Notes on a minibinder for a SnoaL-like polyketide cyclase from Cytophagales

Target sequence: MTRIEQNRVAIRQFLEDVWSKGNVEIAERIIDPNFQFILAFAHLDGRDAFMGLVERNRSIFENLTYSVESEEDIVADEKNGAAFWDMKSKHIGTWRNVPASYKDVAINGMTLFRFNEEGKIYEAKVQNDVMSLMNQIGGIKKLYDF

Starting binder: SYRYVMAVLKSFLKSKPFQAIMAAGRRGVSDEEVTRQALLAFKQSADASQLTEKEQRIGAKGLREELKKRLQ

A model of the two together, with the target as the first chain:
């Protein structure tokens, strides 16, 4: 398996096994211990802190499932990768001060990945559709029809 | 848990926003203003990290203690 093929597999496992299933064993295999996880307003330093966020999000969003619709939505070279993903779940806990709505939600987003010389993910940067999520759970007051 | 809160705080203290705020303090921005800016920036990180309100208060207390040491 080429380095590029390995990187594509790691991206899929990060989404489908780590995020979607909370799989610690796969996380230890594919993610560097000093992993940097970057969101719009948060930067988690370390694989353990990242797994803590995974656990919390999975308790707020029931059946949290990340998937990639097509192989073309994953791109990779030997050191970098990106995925356009879909997420589905049910909103069952308080998120950003919005109480549980118990609504089924679906959003998409993108993650940029960086791989070290060992082939482990050492950085991931996320852009997600927070406005759509907030709208779906009733957390937005609209001033205009859109 | 307390360990998760402290991990979030530790990450924030290494972050670019926090380092920029501390640099402003070294350029003459008052200790009060540095503290205010740091607490506001921390709240955004804490929200994104899914800290509860109680956990955010614990993290903010830790941030204030760290600032006392660094600003003297």
């Amino acid at each position: 398996m080429t380095r590029i093929e390995q990187n594509r597999v790691a991206i899929r496992q990060f989404l489908e096994d780590v995020w979607s299933k909370g799989n610690v064993e796969i996380a230890e295999r594919i993610i560097d211990p000093n992993f940097q996880f970057i969101l719009a307003f948060a930067h988690l330093d370390g694989r353990d802190a990242f797994m803590g966020l995974v656990e919390r999000n999975r308790s707020i969003f029931e059946n949290l499932t990340y998937s990639v619709e097509s192989e073309e939505d994953i791109v990779a070279d030997e050191k970098n990768g990106a995925a356009f993903w879909d997420m589905k779940s049910k909103h069952i806990g308080t998120w950003r001060n919005v109480p549980a709505s118990y609504k089924d939600v679906a959003i998409n987003g993108m993650t940029l990945f960086r791989f070290n010389e060992e082939g482990k993910i050492y950085e991931a940067k996320v852009q997600n559709d927070v406005m759509s999520l907030m709208n779906q759970i009733g957390g937005i007051k609209k001033l205009y029809d859109f | 848990s307390y360990r998760y809160v402290m991990a979030v705080l530790k990450s924030f203290l290494k972050s670019k926003p926090f380092q920029a705020i501390m640099a402003a303090g070294r350029r003459g921005v008052s200790d009060e203003e540095v503290t205010r800016q740091a607490l506001l920036a921390f709240k955004q990180s804490a929200d994104a990290s899914q800290l509860t309100e109680k956990e955010q208060r614990i993290g903010a207390k830790g941030l204030r203690e760290e600032l006392k040491k660094r600003l003297q």

All structures and binding effects here are model predictions, and experiments might show otherwise.

1. Y4T was predicted to reduce binding greatly relative to the starting design, the first template. Y4, in the binder's first helix, had lain against G52, L53 and R56 on a target helix, and the threonine variant could not be placed with confidence. Glycine leaves an open patch on a helix that a flat ring can cover, and threonine was probably too short to do so.

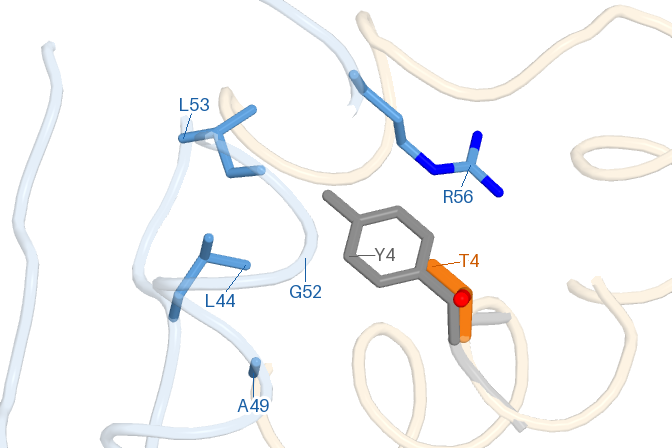
Y4T laid onto the template's pose near target L44, A49, G52, L53 and R56, with the old side chain gray, the new one orange and target residues blue. These views use one predicted model apiece and draw its polar contacts as dashes; some don't hold up in repeat predictions, and the text doesn't count them.

2. With S45I, engagement of the target was expected to be impaired. S45, in binder helix 3, had formed a backbone-to-backbone hydrogen bond with target F41, and the variant had no reliable pose. Such a bond needs the two main chains close together, which a bulky, β-branched side chain may have hindered.

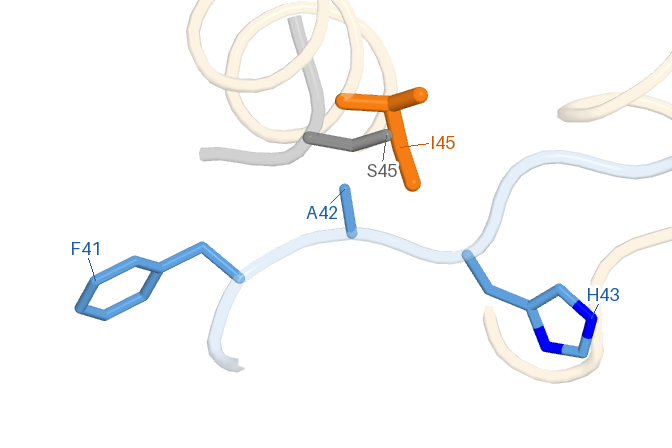
S45I beside target F41, A42 and H43.

3. Binding under Y4S/S49N was predicted to be severely impaired. The binder lost the Y4 ring, while S49 in helix 3, which had only grazed target A42, L44, L53 and R56, became a larger polar residue. No dependable complex emerged. Given Y4T, losing the ring could have sufficed, so the effect of S49N remained unknown.

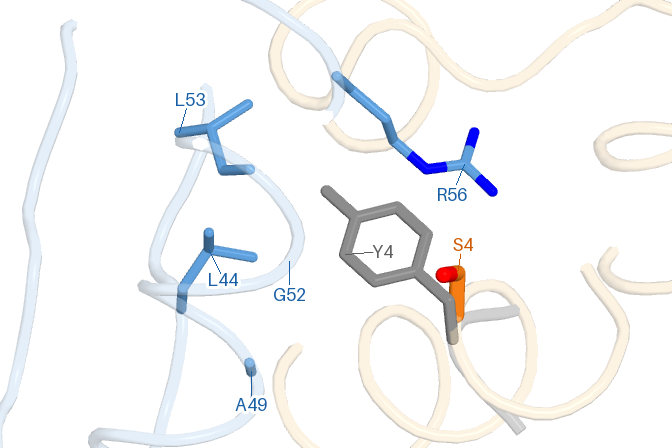
Y4S laid onto the template's pose, with target L44, A49, G52, L53 and R56.

4. Taken on its own, E55G appeared in the prediction to disfavor binding strongly. E55, in binder helix 4, had made a salt bridge with target R56, and the variant's placement was uncertain. Glycine removes the charge and also tends to loosen a helix; either could have contributed.

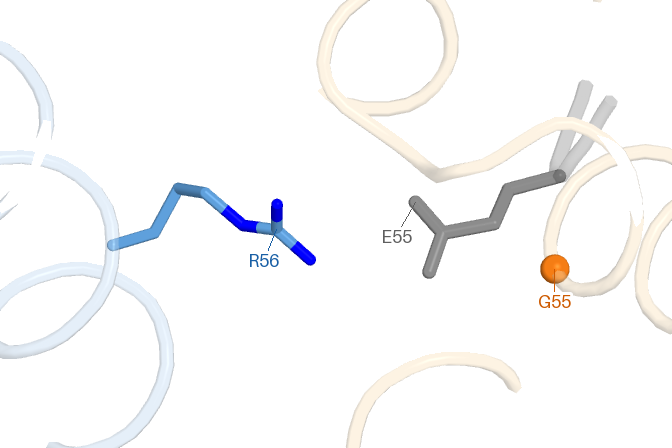
E55G opposite target R56.

5. The short version for Q50S was a prediction of much better binding. Q50, in the binder loop after helix 3, had packed against target R56 and I60, with a backbone hydrogen bond to R56 and another hydrogen bond to N57. Serine kept both bonds and gave up the packing. A small polar residue may have satisfied these partners with less crowding and less flexibility to lose. This variant became the template.

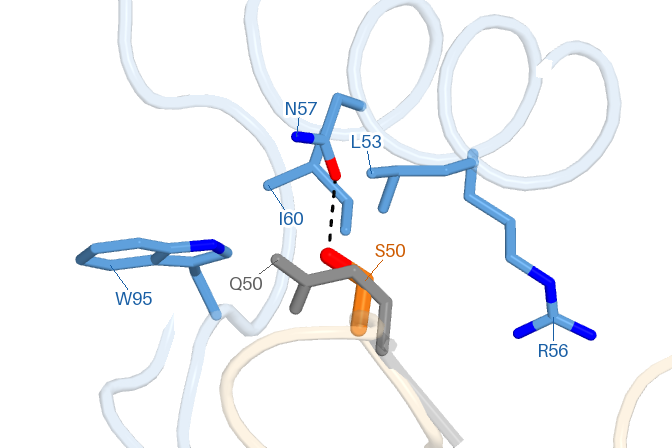
Q50S among target L53, R56, N57, I60 and W95.

6. With K43R, recognition of the target was predicted to deteriorate sharply. K43, in binder helix 3, had only brushed target N97, yet the arginine variant had no trustworthy pose. The edit preserved the positive charge, and so marginal a contact did not explain the result.

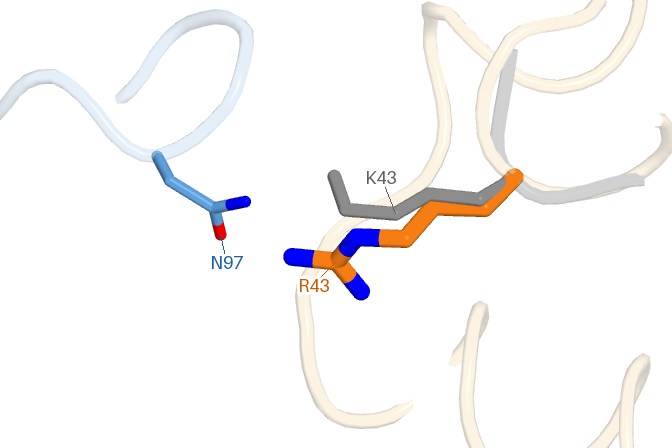
K43R laid onto the template's pose near target N97.

7. For S1A/A48V, the predicted call was greatly reduced binding. The binder's first residue skimmed target R56 both before and after. In helix 3, A48 had rested on target F41, whereas V48 met L39, A42 and R96, and binder S11 gained packing on target L44. Valine is less suited to a helix than alanine and may have shifted the fit, but the two edits were not separated.

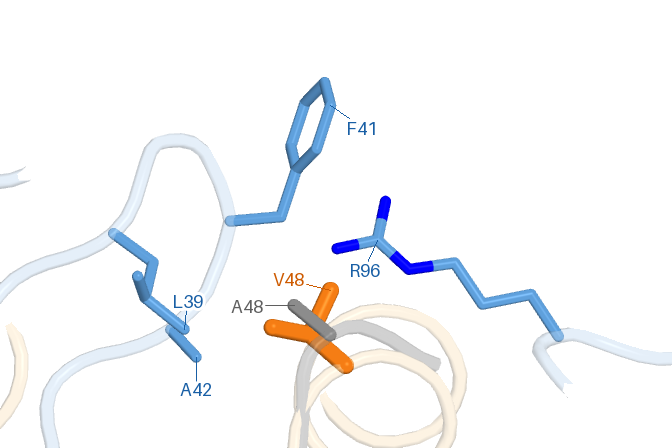
A48V with target L39, F41, A42 and R96.

8. If the binder took on A7I, its engagement was expected to stay about the same. A7, in helix 1, had scarcely reached target A49, and isoleucine packed against it. However, binder Y4 lost its packing on target L53, and binder S11 lost its hydrogen bond to the backbone of target D45. Gain and losses plausibly cancelled, and the template was kept.

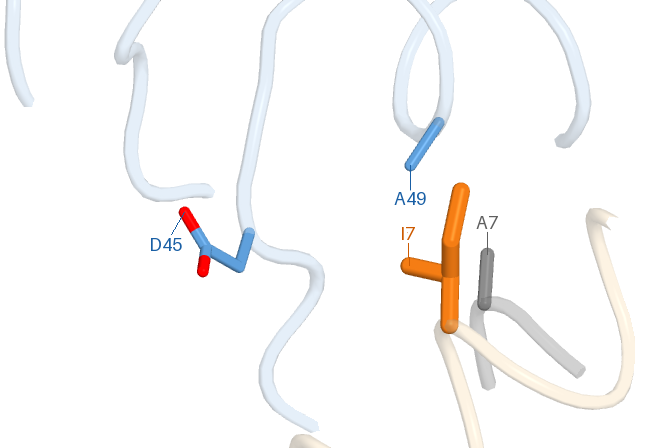
A7I near target D45 and A49.

9. Binding under Y4F/S45N was predicted to be roughly preserved. F4 covered target G52, L53 and R56 as tyrosine had, suggesting that the ring mattered more than its hydroxyl. S45 touched target F41 and A42 only lightly in this template, while N45 made the backbone hydrogen bond to F41 and packed on A42. Binder S11 and A48 gained packing on target L44 and A42, respectively, and binder S50 traded its backbone bond to target R56 for a hydrogen bond to W95. Neither edit was carried forward.

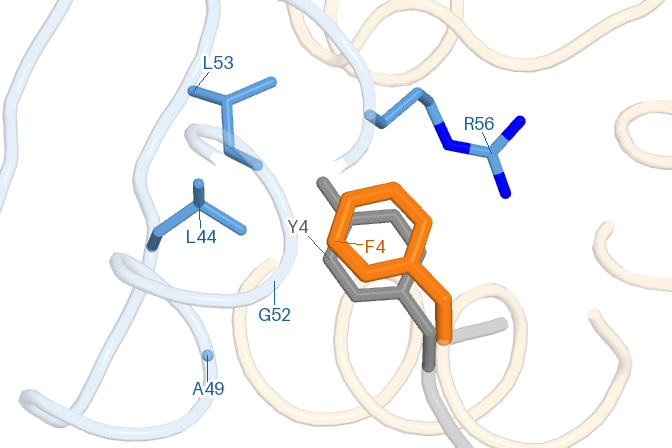
Y4F with target L44, A49, G52, L53 and R56.

10. By itself, T52E appeared to disfavor modelled binding strongly. T52, in the binder loop before helix 4, had made only slight contact with target R56, and the variant could not be positioned reliably. A glutamate near an arginine might seem attractive, but threonine just ahead of a helix often caps it. Loss of that support was one possible cause.

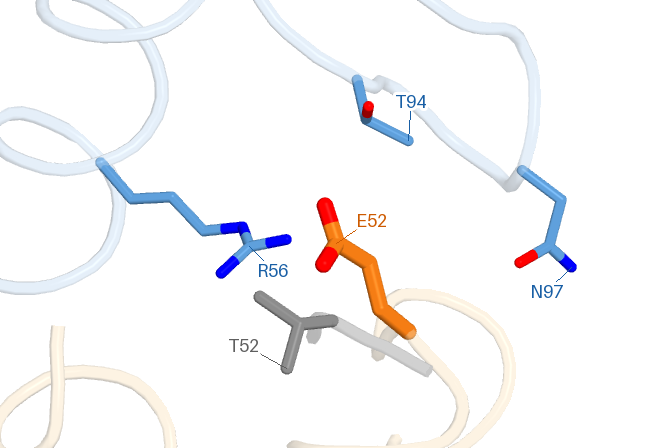
T52E near target R56, T94 and N97.

11. In short, S49F was predicted to give better binding. Where serine had hardly touched the target, phenylalanine reached from binder helix 3 to F37, L39, A42, H43 and L44 on the target's strands and L53 on its helix. The ring apparently filled a largely hydrophobic pocket that serine had left vacant. Binder S11 gained packing on target L44, D47 a backbone hydrogen bond to target R96, and S50 a hydrogen bond to target W95, while binder Q44 and A48 came off target F41. The new template carried Q50S/S49F.

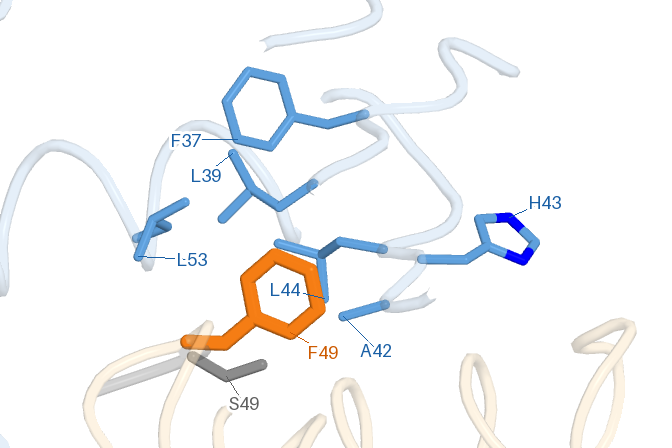
S49F among target F37, L39, A42, H43, L44 and L53.

12. When K43R was made on this template, recognition was predicted to continue essentially unaltered. Neither lysine nor arginine at this helix 3 position held a steady contact with the target, and the edit was not kept. The contrast with variant 6 showed that an edit's computed effect can depend on its background; perhaps F49 now anchored the binder well enough to tolerate it.

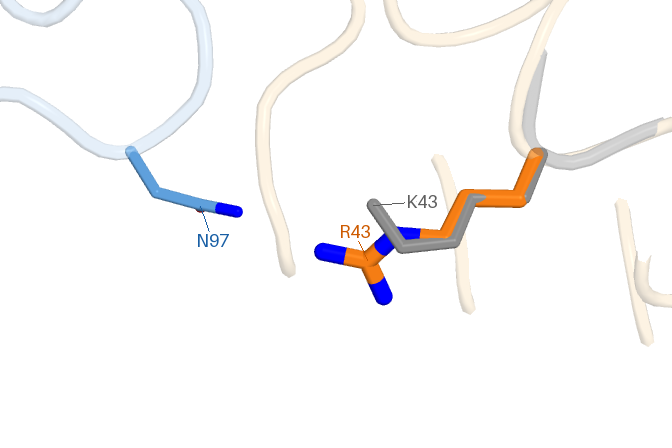
K43R with target N97.

13. For F49R/S50A, the prediction was a large loss of binding. The binder gave up the ring in the pocket along with the serine that packed on target R56 and hydrogen-bonded to N57 and W95. No convincing pose remained. Burying a charge among nonpolar residues is costly, and alanine has no hydroxyl to offer, so either edit could have been responsible.

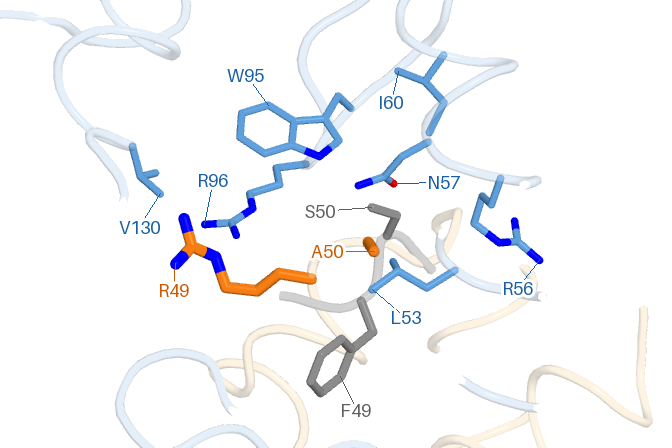
F49R/S50A laid onto the template's pose, with target L53, R56, N57, I60, W95, R96 and V130.

14. With F49V, engagement was expected to be impaired. Of the target residues around the phenylalanine, valine retained only L44. Binder D47 and S50 lost their hydrogen bonds to target R96 and W95, and binder E53 lost its packing on target N97. New packing of binder Q44 on target F41 and binder S45 on target A42 did not make up the difference. The pocket seemed to need size and reach as well as hydrophobicity.

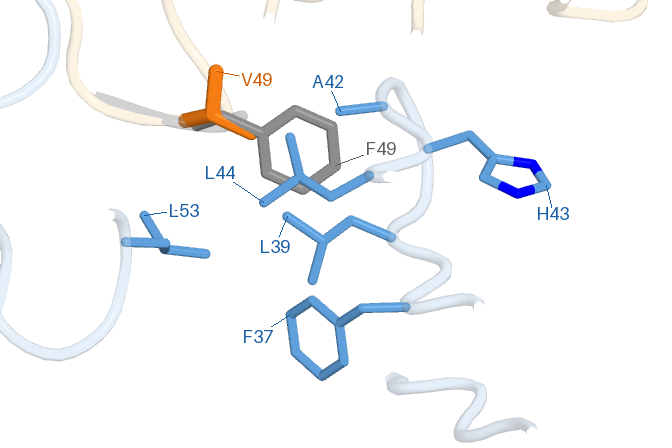
F49V with target F37, L39, A42, H43, L44 and L53.

15. Binding under L40A/S45A was predicted to be improved. Both positions lay in binder helix 3. Residue 40 had no lasting target contact before or after, and residue 45 went from grazing target A42 and H43 to grazing only A42. The contacts did not explain the gain. Alanine is compact and favors helices, which may have helped at position 45, but neither edit was tested alone. Both joined the template.

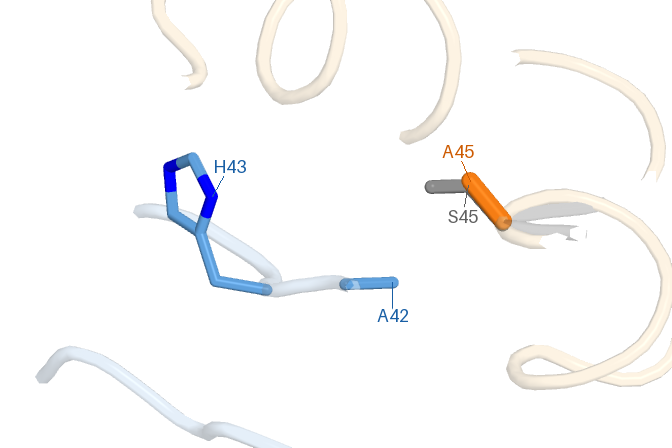
S45A beside target A42 and H43.

16. Taken together, V8I/T52E appeared in the prediction to disfavor binding strongly. The binder adopted a different pose. V8 in helix 1 had lightly touched target L44, whereas I8 packed on target F41, and binder residue 52 lost its faint contact with target R56. T52E had already fared poorly alone on an earlier template, so V8I could not be judged separately.

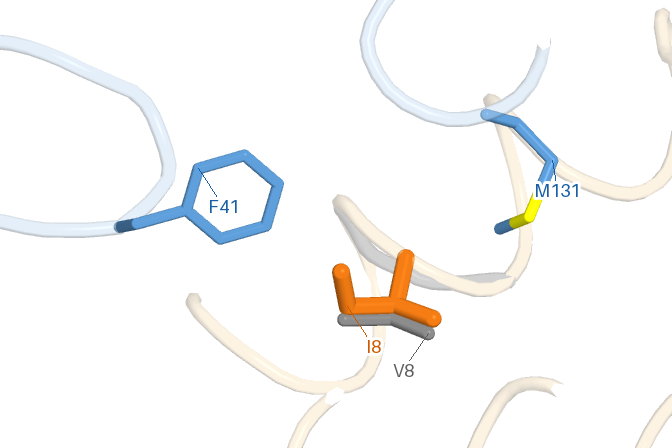
V8I with target F41 and M131, the old binder laid onto the new pose.

17. The short version for D47E/F49Y was a prediction of much worse binding. D47, in binder helix 3, had packed on target R96 and bonded to it through the backbone; E47 instead hydrogen-bonded to target N97. Y49 kept most of the ring's packing, though not on target F37, and came within hydrogen-bonding reach of the backbone of F37, A42, H43 and L44. Binder S50 exchanged its bond to target W95 for a backbone bond to R56. A buried hydroxyl may have fitted poorly despite these partners, or losing the D47 contacts may have been the greater cost.

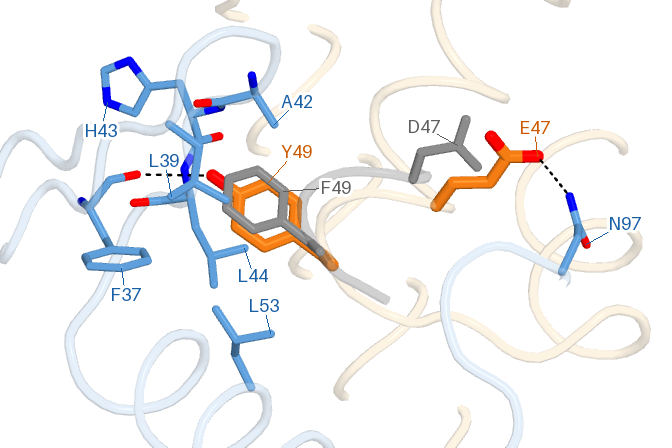
D47E/F49Y with target F37, L39, A42, H43, L44, L53 and N97.

18. With S11H, recognition was predicted to deteriorate markedly. S11, in binder helix 1, had nestled against target H43 and L44 and hydrogen-bonded to the backbone of D45. Histidine instead packed on target A42 and bonded to the backbone of H43. Binder F49 lost target F37 and L39, and binder D47 lost its backbone bond to target R96. The larger side chain probably propped the binder away from the strand, partly unseating F49.

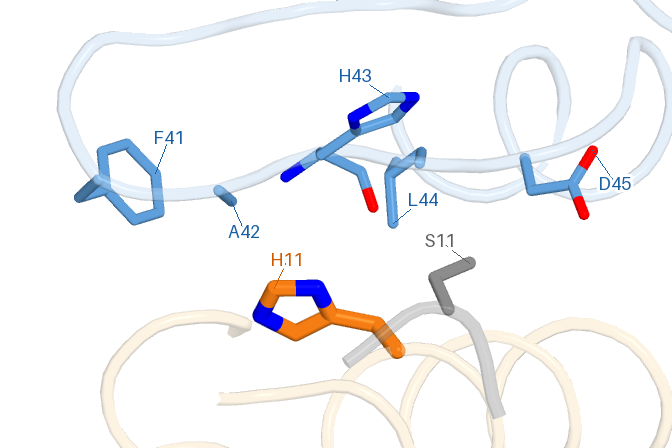
S11H beside target F41, A42, H43, L44 and D45.

19. For S11L/D47W, the predicted call was greatly reduced binding. Leucine removed the binder hydroxyl facing the backbone of target D45, and tryptophan put a large ring where binder D47 had met target R96. The complex could not be modelled with confidence. Crowding at position 11 would agree with S11H, although D47W may also have contributed.

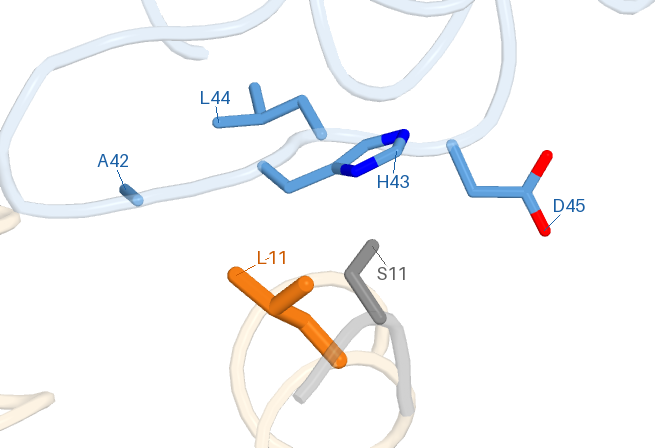
S11L with target A42, H43, L44 and D45.

The best design overall was variant 15, carrying L40A/S45A/S49F/Q50S. It had a confidently modelled interface and was predicted to bind far better than the starting design.

Final binder: SYRYVMAVLKSFLKSKPFQAIMAAGRRGVSDEEVTRQALAAFKQAADAFSLTEKEQRIGAKGLREELKKRLQ

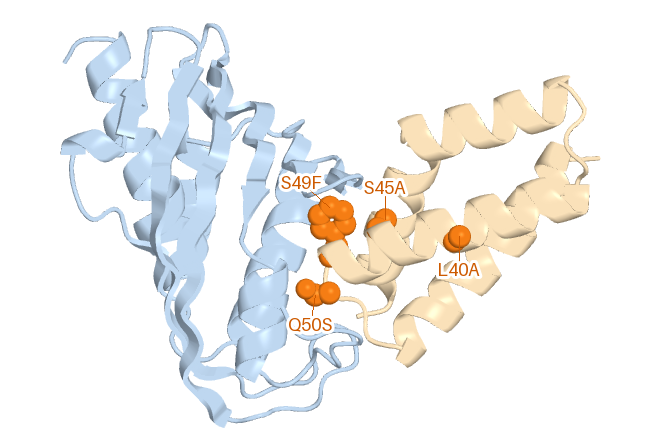
The whole final complex, with the target pale blue, the binder pale orange and side chains that differ from the start as orange spheres.

For this target, the predictions favored two aromatic anchors on the binder. Phenylalanine at 49 filled the pocket formed by target F37, L39, A42, H43, L44 and L53, and a ring at 4, tyrosine or probably phenylalanine, covered target G52, L53 and R56. Around them, the predictions favored small residues: serine at 11 against the backbone of target D45, serine at 50 bonding to target N57 and W95, and alanine at 48 against target L39. Alanines at 40 and 45 were favored as a pair. Binder E55 supplied a salt bridge to target R56 and D47 met target R96, while K14 paired with target D45 but was never varied.

The predictions argued against shrinking either anchor, enlarging residue 11, or placing isoleucine at 45, glutamate at 52 or glycine at 55. Arginine or tyrosine at 49, valine at 48 and replacements for D47 appeared only in poorly performing double edits, so the case against each was less certain.